The target is a muconolactone isomerase domain-containing protein from a Heimdallarchaeota archaeon.

Target sequence: MKYITTGKPRGGDLPPNYLELLKSAKEWINTRKSSGAIESIYGFVPNGGFAIGNYDSHEKAWEDLVSYPLYSYLDWEVKPIIDFITLIDKIITMSSSQ

Starting minibinder sequence: SREERREIRRHKREKYRLIREMRRLYRRALRRGAITRREFRQSIAFLRRLRREVDEVDEGFLARLQAKAYRHQYRRVEKYLERRMAQ

Predicted starting complex, target first:
């Protein structure tokens, strides 16, 4: 199932090891792109970002996310997503059930 | 439920322990001159924020998730500070 994971900065001071955490974050991301767990990932300008990922459940998506090197420095949201036309068709079908 | 409350308390104790251990690592690094007083203060302020967030969790799943996050944080802090003290 697809999930959108969105991170926004918490504010406050950066840790002394921020550059090392960024290097580890690149490795974390690249591993997941290679495995297909992350389908796409982008940064917002000037800060924050989002990813589209493939996980078996909402719980699995969160459990992977907490291993992200910068996890503790952003506020996160993880939502399931589907194709929007598919969503509309499901709503139409449910509304048409008599 | 009683089981969920016990789970929350168990993870809460672990999260507090991890924060205490990270604080000890930063103190040792400061004593050894591996980090500056500014770096120490910034790190302790961040740990205070993490500590406040422990008290806000009231679901078993979220408590387990946060404890896992703090275990990852501890391992990264430990590795980083050991490297700094070895240089």
């Amino acid at each position: 199932m697809k999930y959108i994971t969105t991170g926004k900065p918490r504010g406050g001071d950066l840790p002394p090891n921020y550059l090392e955490l960024l290097k580890s974050a690149k490795e974390w991301i690249n591993t997941r792109k290679s495995s297909g767990a992350i389908e796409s990932i982008y940064g917002f300008v000037p800060n924050g970002g989002f990813a589209i990922g493939n996980y078996d459940s909402h719980e699995k998506a969160w459990e992977d996310l907490v291993s992200y090197p910068l996890y503790s420095y952003l506020d996160w949201e993880v939502k399931p997503i589907i194709d929007f036309i598919t969503l509309i068709d499901k709503i139409i079908t449910m509304s048409s059930s008599q | 439920s009683r089981e969920e409350r016990r789970e929350i308390r168990r993870h809460k104790r672990e999260k507090y322990r991890l924060i205490r251990e990270m604080r000890r690592l930063y103190r040792r690094a400061l004593r050894r001159g591996a980090i500056t007083r500014r770096e120490f203060r910034q790190s302790i302020a961040f740990l205070r924020r993490l500590r406040r967030e422990v008290d806000e969790v009231d679901e078993g799943f979220l408590a387990r998730l946060q404890a896992k996050a703090y275990r990852h944080q501890y391992r990264r802090v430990e590795k980083y500070l050991e490297r700094r003290m070895a240089q």

All structures and binding outcomes described here are computed predictions, not measurements.

## Trial 1: positions 46 and 69

Our model estimates that changing the binder's phenylalanine 46 to tryptophan and alanine 69 to valine diminishes binding. Both replacements add bulk, in the second and third helices respectively. Neither design can be placed reliably on the target, so contacts offer no explanation. The starting design remains the running best.

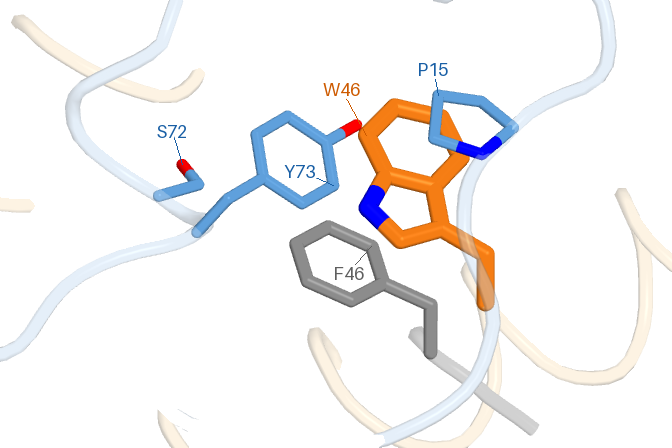
Phenylalanine 46 to tryptophan near target Pro15, Ser72 and Tyr73, with the old side chain gray, the new one orange and target residues blue. Throughout, dashed lines are the polar contacts of just the one model drawn; the description keeps to bonds found in a majority of the models.

## Trial 2: position 39

The glutamate 39 to glutamine variant looks, in the prediction, like a better binder than the running best. The binder now settles into a defined position, with Gln39 in its second helix resting against Pro16 in a target loop. A neutral amide is plausibly easier to hold beside a nonpolar ring than a charged carboxylate. The replacement is kept.

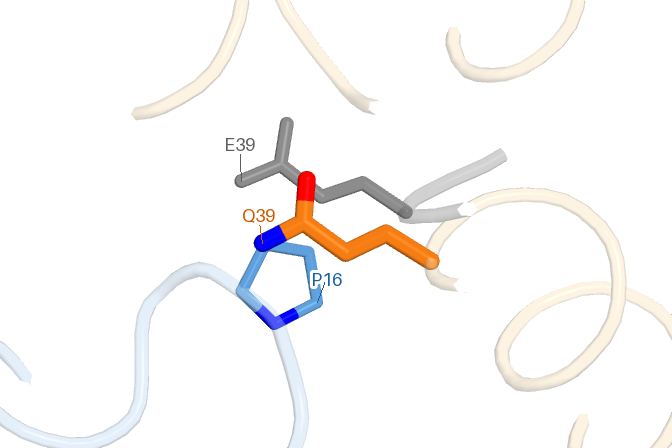
Glutamate 39 to glutamine, with target Pro16.

## Trial 3: position 72

With histidine 72 changed to tyrosine, the binder is predicted to bind better than the running best. In the third helix, histidine touches target Ser67, whereas tyrosine also covers Val66. Binder Phe61 additionally meets target Trp62. The larger ring probably buries more of this target helix, and Tyr72 is carried forward.

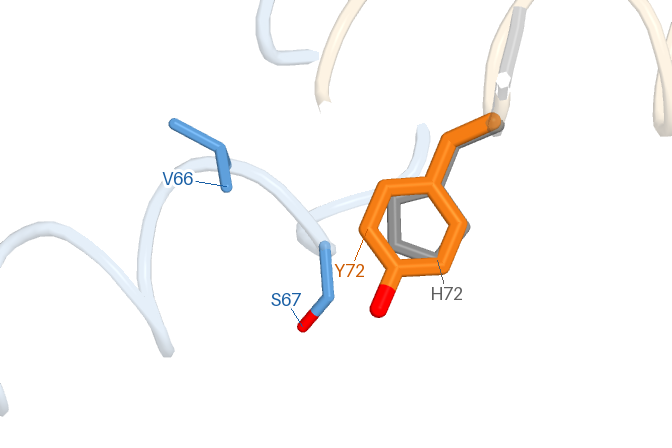
Histidine 72 to tyrosine, with target Val66 and Ser67.

## Trial 4: position 80

If tyrosine 80 is changed to phenylalanine, engagement with the target will likely be greatly impaired. This third-helix ring still lies against target Pro16 and Asn17, and now Glu20, but without a hydroxyl it cannot hydrogen-bond to the Pro16 backbone. Binder Tyr26 also leaves Pro16, and binder Arg76 leaves target Leu21. These losses may together loosen this particular design, which is set aside.

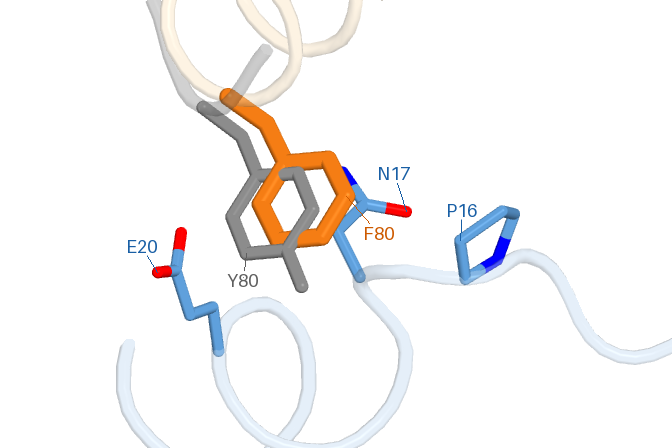
Tyrosine 80 to phenylalanine, with target Pro16, Asn17 and Glu20.

## Trial 5: positions 42 and 66

Our model estimates that changing glutamine 42 to serine and glutamine 66 to lysine boosts binding. Ser42, in the second helix, preserves the contact with target Asp13, while Lys66, in the third, grazes target Tyr71 where glutamine had no steady partner. Binder Arg38 gains a salt bridge to Asp13 and binder Leu62 meets target Trp62, perhaps outweighing the new proximity of two acids, binder Glu53 and target Asp75. Both replacements are kept, though neither can be credited alone.

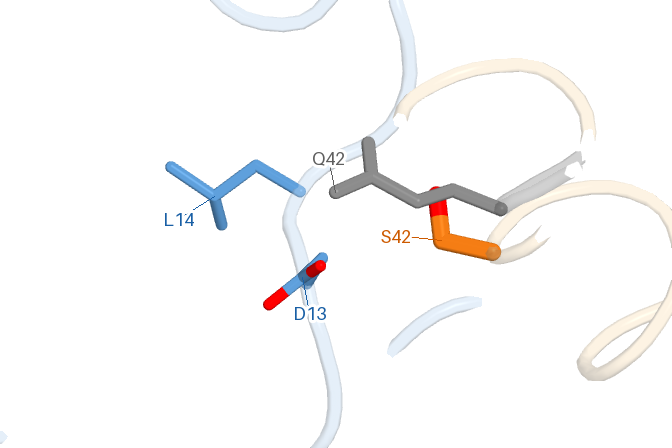
Glutamine 42 to serine, with target Asp13 and Leu14.

## Trial 6: position 49

The arginine 49 to lysine variant is predicted to bind about as well as the running best. From the second helix, arginine hydrogen-bonds to the backbone of target Arg10, which lysine only brushes. That bond apparently contributes little here, but with no clear gain, Arg49 stays.

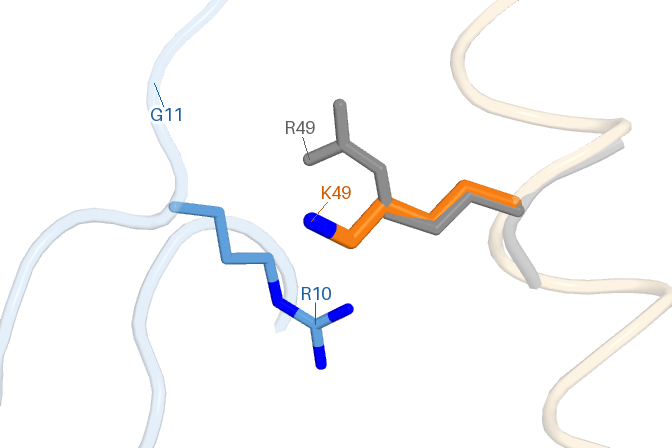
Arginine 49 to lysine, with target Arg10 and Gly11.

## Trial 7: position 76

With arginine 76 changed to serine, the binder is severely impaired in predicted binding. Arginine extends from the third helix to target Leu21 and Pro69 and hydrogen-bonds to the Ser67 backbone. Serine only skims Asn17 and Leu21, and the salt bridges of binder Arg38 and Lys68 disappear. It is probably too short for this site, so Arg76 is retained.

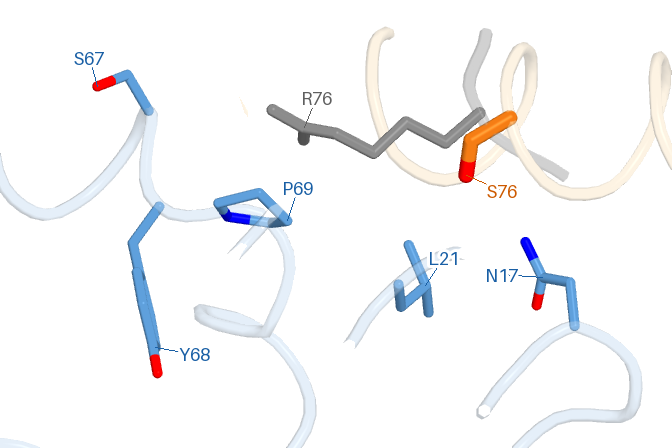
Arginine 76 to serine, with target Asn17, Leu21, Ser67, Tyr68 and Pro69.

## Trial 8: positions 68, 78 and 80

If the binder takes on lysine 68 to valine, glutamate 78 to lysine and tyrosine 80 to phenylalanine, its engagement will likely be much weaker. Val68 trades a salt bridge with target Glu63 for nonpolar contact with Val66, Phe80 lacks the hydrogen bond to Pro16, and position 78 has no steady partner in either form. The lost polar links may matter, but their shares cannot be separated. None of these third-helix replacements is kept.

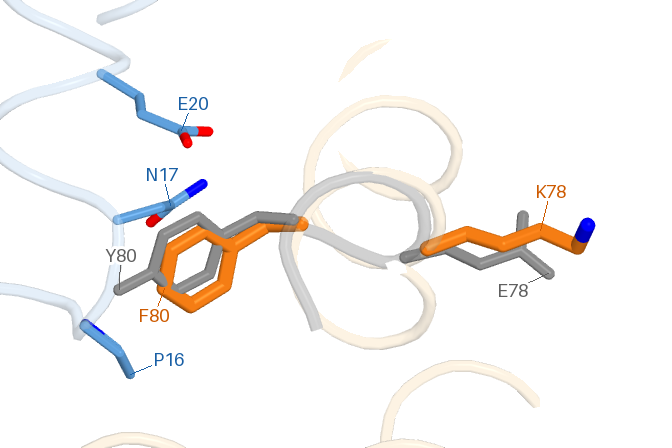
Tyrosine 80 to phenylalanine and glutamate 78 to lysine, with target Pro16, Asn17 and Glu20.

## Trial 9: positions 66, 73 and 80

Our model estimates that changing lysine 66 to valine, glutamine 73 to valine and tyrosine 80 to leucine sharply diminishes binding. The original side chains graze target Tyr71, hydrogen-bond to Ser72 and hydrogen-bond to Pro16, respectively. Their aliphatic substitutes cannot make such bonds, which may be why the variant finds no reliable position. It is discarded.

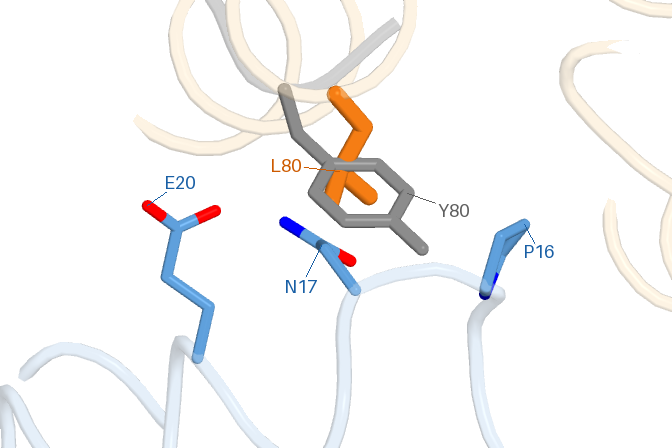
Tyrosine 80 to leucine, overlaid on the earlier design's pose, with target Pro16, Asn17 and Glu20.

## Trial 10: position 35

The isoleucine 35 to methionine variant looks, by prediction, neither better nor worse than the running best. Isoleucine, in a binder loop, sits against target Pro16. The more flexible methionine makes only glancing contact, and binder Tyr26 also slips off the proline. This edge seems to tolerate some looseness, and Ile35 stays.

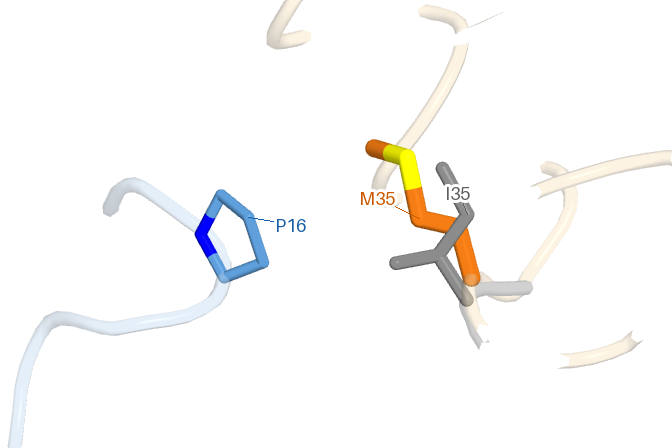
Isoleucine 35 to methionine, with target Pro16.

## Trial 11: position 76

With arginine 76 changed to lysine, the binder is expected to bind less well than the running best. Lysine keeps the charge and still reaches target Leu21, but loses Pro69 and the Ser67 backbone bond. Binder Ala69 and Tyr72 also leave target Val66. Taken with the serine result, this suggests that arginine's reach and flat guanidinium group matter beyond its charge. Arg76 remains.

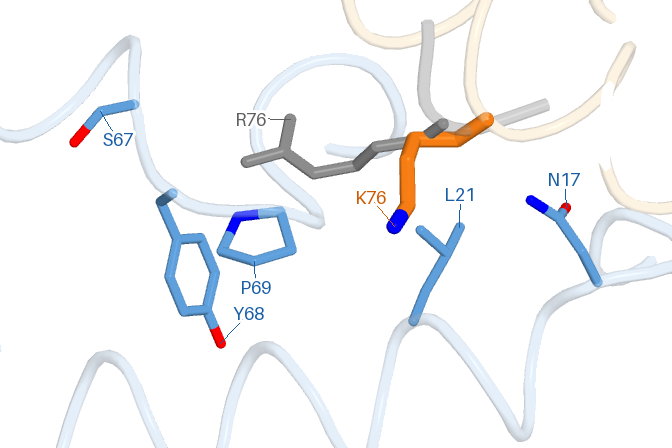
Arginine 76 to lysine, with target Asn17, Leu21, Ser67, Tyr68 and Pro69.

## Trial 12: positions 64 and 77

If arginine 64 becomes tyrosine and valine 77 becomes asparagine, engagement will likely be greatly impaired. In the running best's third helix, Arg64 forms a salt bridge with target Glu59, and Val77 lightly touches target Asn17. The variant cannot be placed with confidence and is dropped. Losing the charge pair is a plausible cause, though either replacement could contribute.

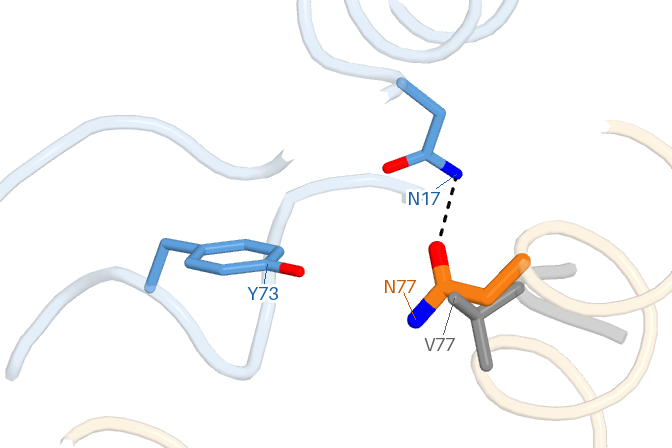
Valine 77 to asparagine, with target Asn17 and Tyr73.

## Trial 13: positions 50, 62 and 80

Our model estimates that changing leucine 50 to serine, leucine 62 to phenylalanine and tyrosine 80 to phenylalanine diminishes binding. Ser50 gives up a faint contact with target Arg10, Phe62 stays against target Trp62, and Phe80 loses Glu20 and the hydrogen bond to Pro16. Binder Arg64 also switches from target Glu59 to Glu63. No single cause is isolated, and the running best stands.

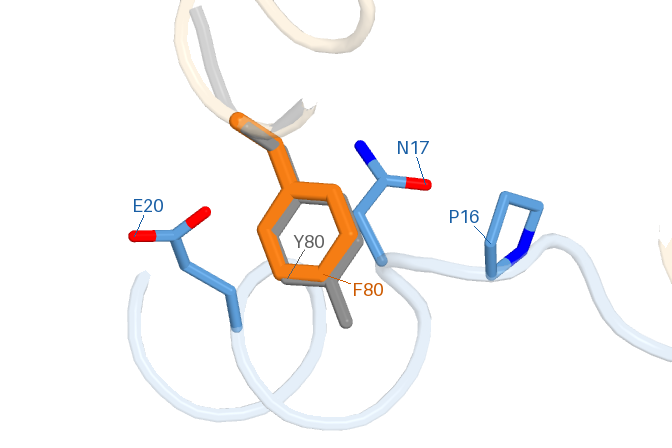
Tyrosine 80 to phenylalanine, with target Pro16, Asn17 and Glu20.

## Trial 14: position 64

The arginine 64 to leucine variant is predicted to be a far worse binder than the running best. The salt bridge to target Glu59 vanishes, and leucine finds no lasting contact in its place. Made alone, this replacement supports the inference that the acidic side of this target helix favors a positive partner. Arg64 is retained.

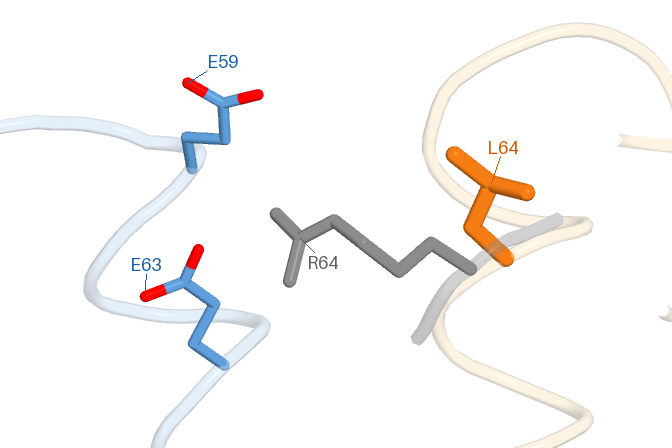
Arginine 64 to leucine, with target Glu59 and Glu63.

## Trial 15: positions 8, 40 and 80

Carrying isoleucine 8 to threonine, phenylalanine 40 to alanine and tyrosine 80 to phenylalanine, the binder is improved in predicted binding. Positions 8 and 40, in the first and second helices, have no steady target contact before or after. Phe80 keeps target Pro16 and Asn17 but loses the hydrogen bond, while binder Phe61 gains target His58 and binder Arg76 leaves target Leu21.

The contacts do not readily explain the gain. Since Phe80 fared badly alone in an earlier design, its effect probably depends on the rest of the binder, and the tyrosine hydroxyl is evidently not indispensable. All three replacements are kept.

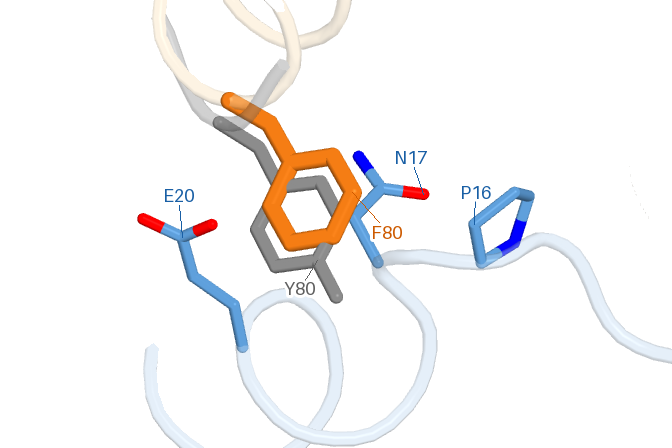
Tyrosine 80 to phenylalanine, with target Pro16, Asn17 and Glu20.

## Trial 16: position 61

If phenylalanine 61 is changed to proline, engagement will likely be severely impaired. The third-helix ring spans target His58, Glu59 and Trp62, while proline holds none of them. The salt bridges of binder Arg64 and Lys68 also break. Proline lacks a backbone amide hydrogen, so it may distort the helix as well as removing aromatic contact. Phe61 stays.

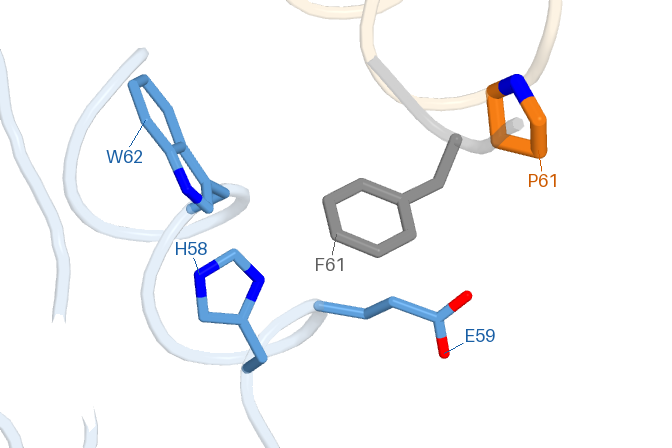
Phenylalanine 61 to proline, with target His58, Glu59 and Trp62.

## Trial 17: positions 46, 49 and 61

Our model estimates that changing phenylalanine 46 to valine, arginine 49 to lysine and phenylalanine 61 to tryptophan diminishes binding. Val46 keeps target Tyr73 but loses Ser72, Trp61 loses target His58, and Lys49 still hydrogen-bonds to target Arg10. Binder Lys68 also loses its salt bridge. Since Lys49 alone made little difference earlier, the altered rings are likelier causes, but the trial cannot settle this. The variant is set aside.

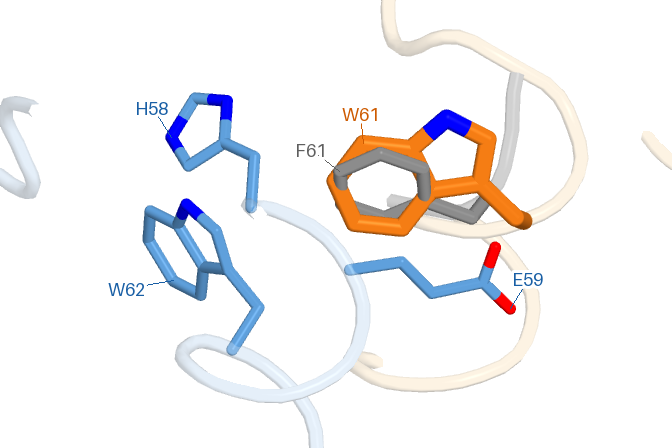
Phenylalanine 61 to tryptophan, with target His58, Glu59 and Trp62.

## Trial 18: position 62

The leucine 62 to serine variant looks, in the prediction, like a worse binder than the running best. Leucine lies against target Trp62, and the small, polar serine loses that contact. Binder Phe61 and Lys68 also part from target His58 and Glu63, respectively. A sizeable nonpolar side chain probably helps seat the third helix, so Leu62 remains.

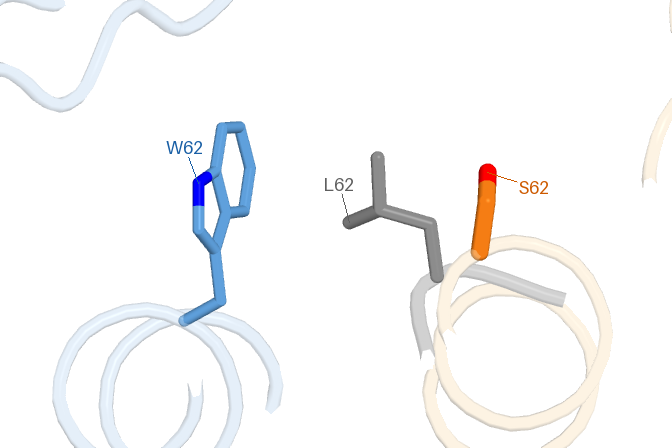
Leucine 62 to serine, with target Trp62.

## Trial 19: position 46

With phenylalanine 46 changed to tryptophan, the binder is impaired in predicted binding. Tryptophan preserves the contacts with target Ser72 and Tyr73 and adds a hydrogen bond to the Ser72 backbone, so contacts do not explain the decline. Because the valine-containing variant also fared worse, phenylalanine may simply be the best fit of those tried. It is retained.

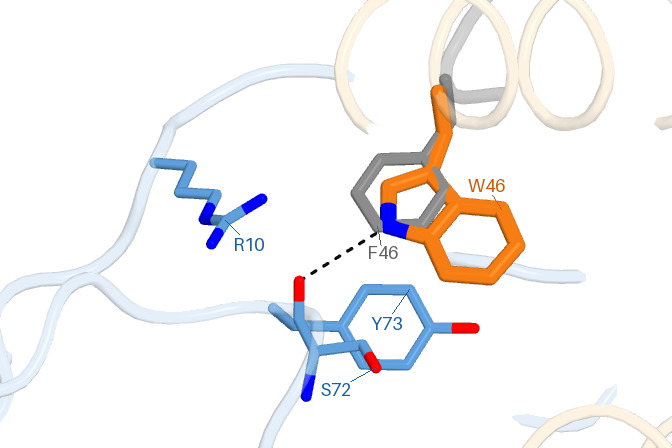
Phenylalanine 46 to tryptophan, with target Arg10, Ser72 and Tyr73.

## What this target wants from a binder

The overall best is the design from trial 15, predicted to bind far better than the start and with a confidently modelled interface. It carries Thr8, Gln39, Ala40, Ser42, Lys66, Tyr72 and Phe80.

Final sequence: SREERRETRRHKREKYRLIREMRRLYRRALRRGAITRRQARSSIAFLRRLRREVDEVDEGFLARLKAKAYRYQYRRVEKFLERRMAQ

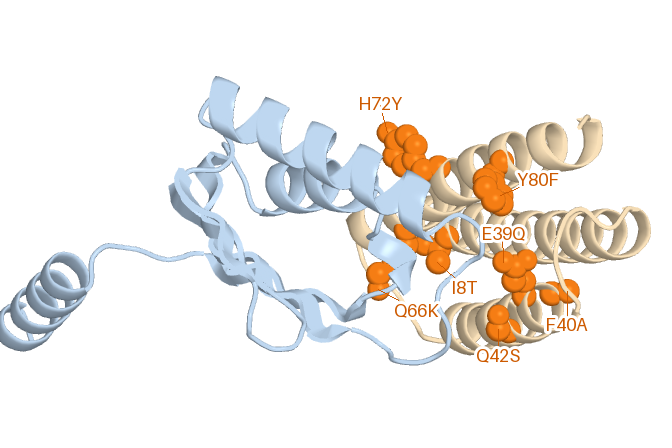
The final complex, with the target pale blue, the binder pale orange and side chains that differ from the start as orange spheres.

The predictions favor a binder whose third helix carries much of the interface. Phe61, Leu62 and Leu65 supply nonpolar surface around target Trp62, and Ala69 and Tyr72 cover target Val66. Positive side chains at binder positions 64 and 68 pair with target Glu59 and Glu63, as binder Arg83 does with target Glu20. Position 76, beside target Pro69, favors arginine over lysine or serine.

Around target Pro16, the predictions favor uncharged binder residues: Tyr26, Ile35, Gln39 and an aromatic ring at 80, where the choice of tyrosine or phenylalanine depends on context. Binder Phe46 suits target Ser72 and Tyr73, with binder Gln73 hydrogen-bonding to Ser72 and binder Glu53 pairing with target Arg10.

They disfavor removing the positive charge at 64, proline at 61, serine at 62 or 76, and tryptophan at 46, where even an added hydrogen bond does not yield better predicted binding.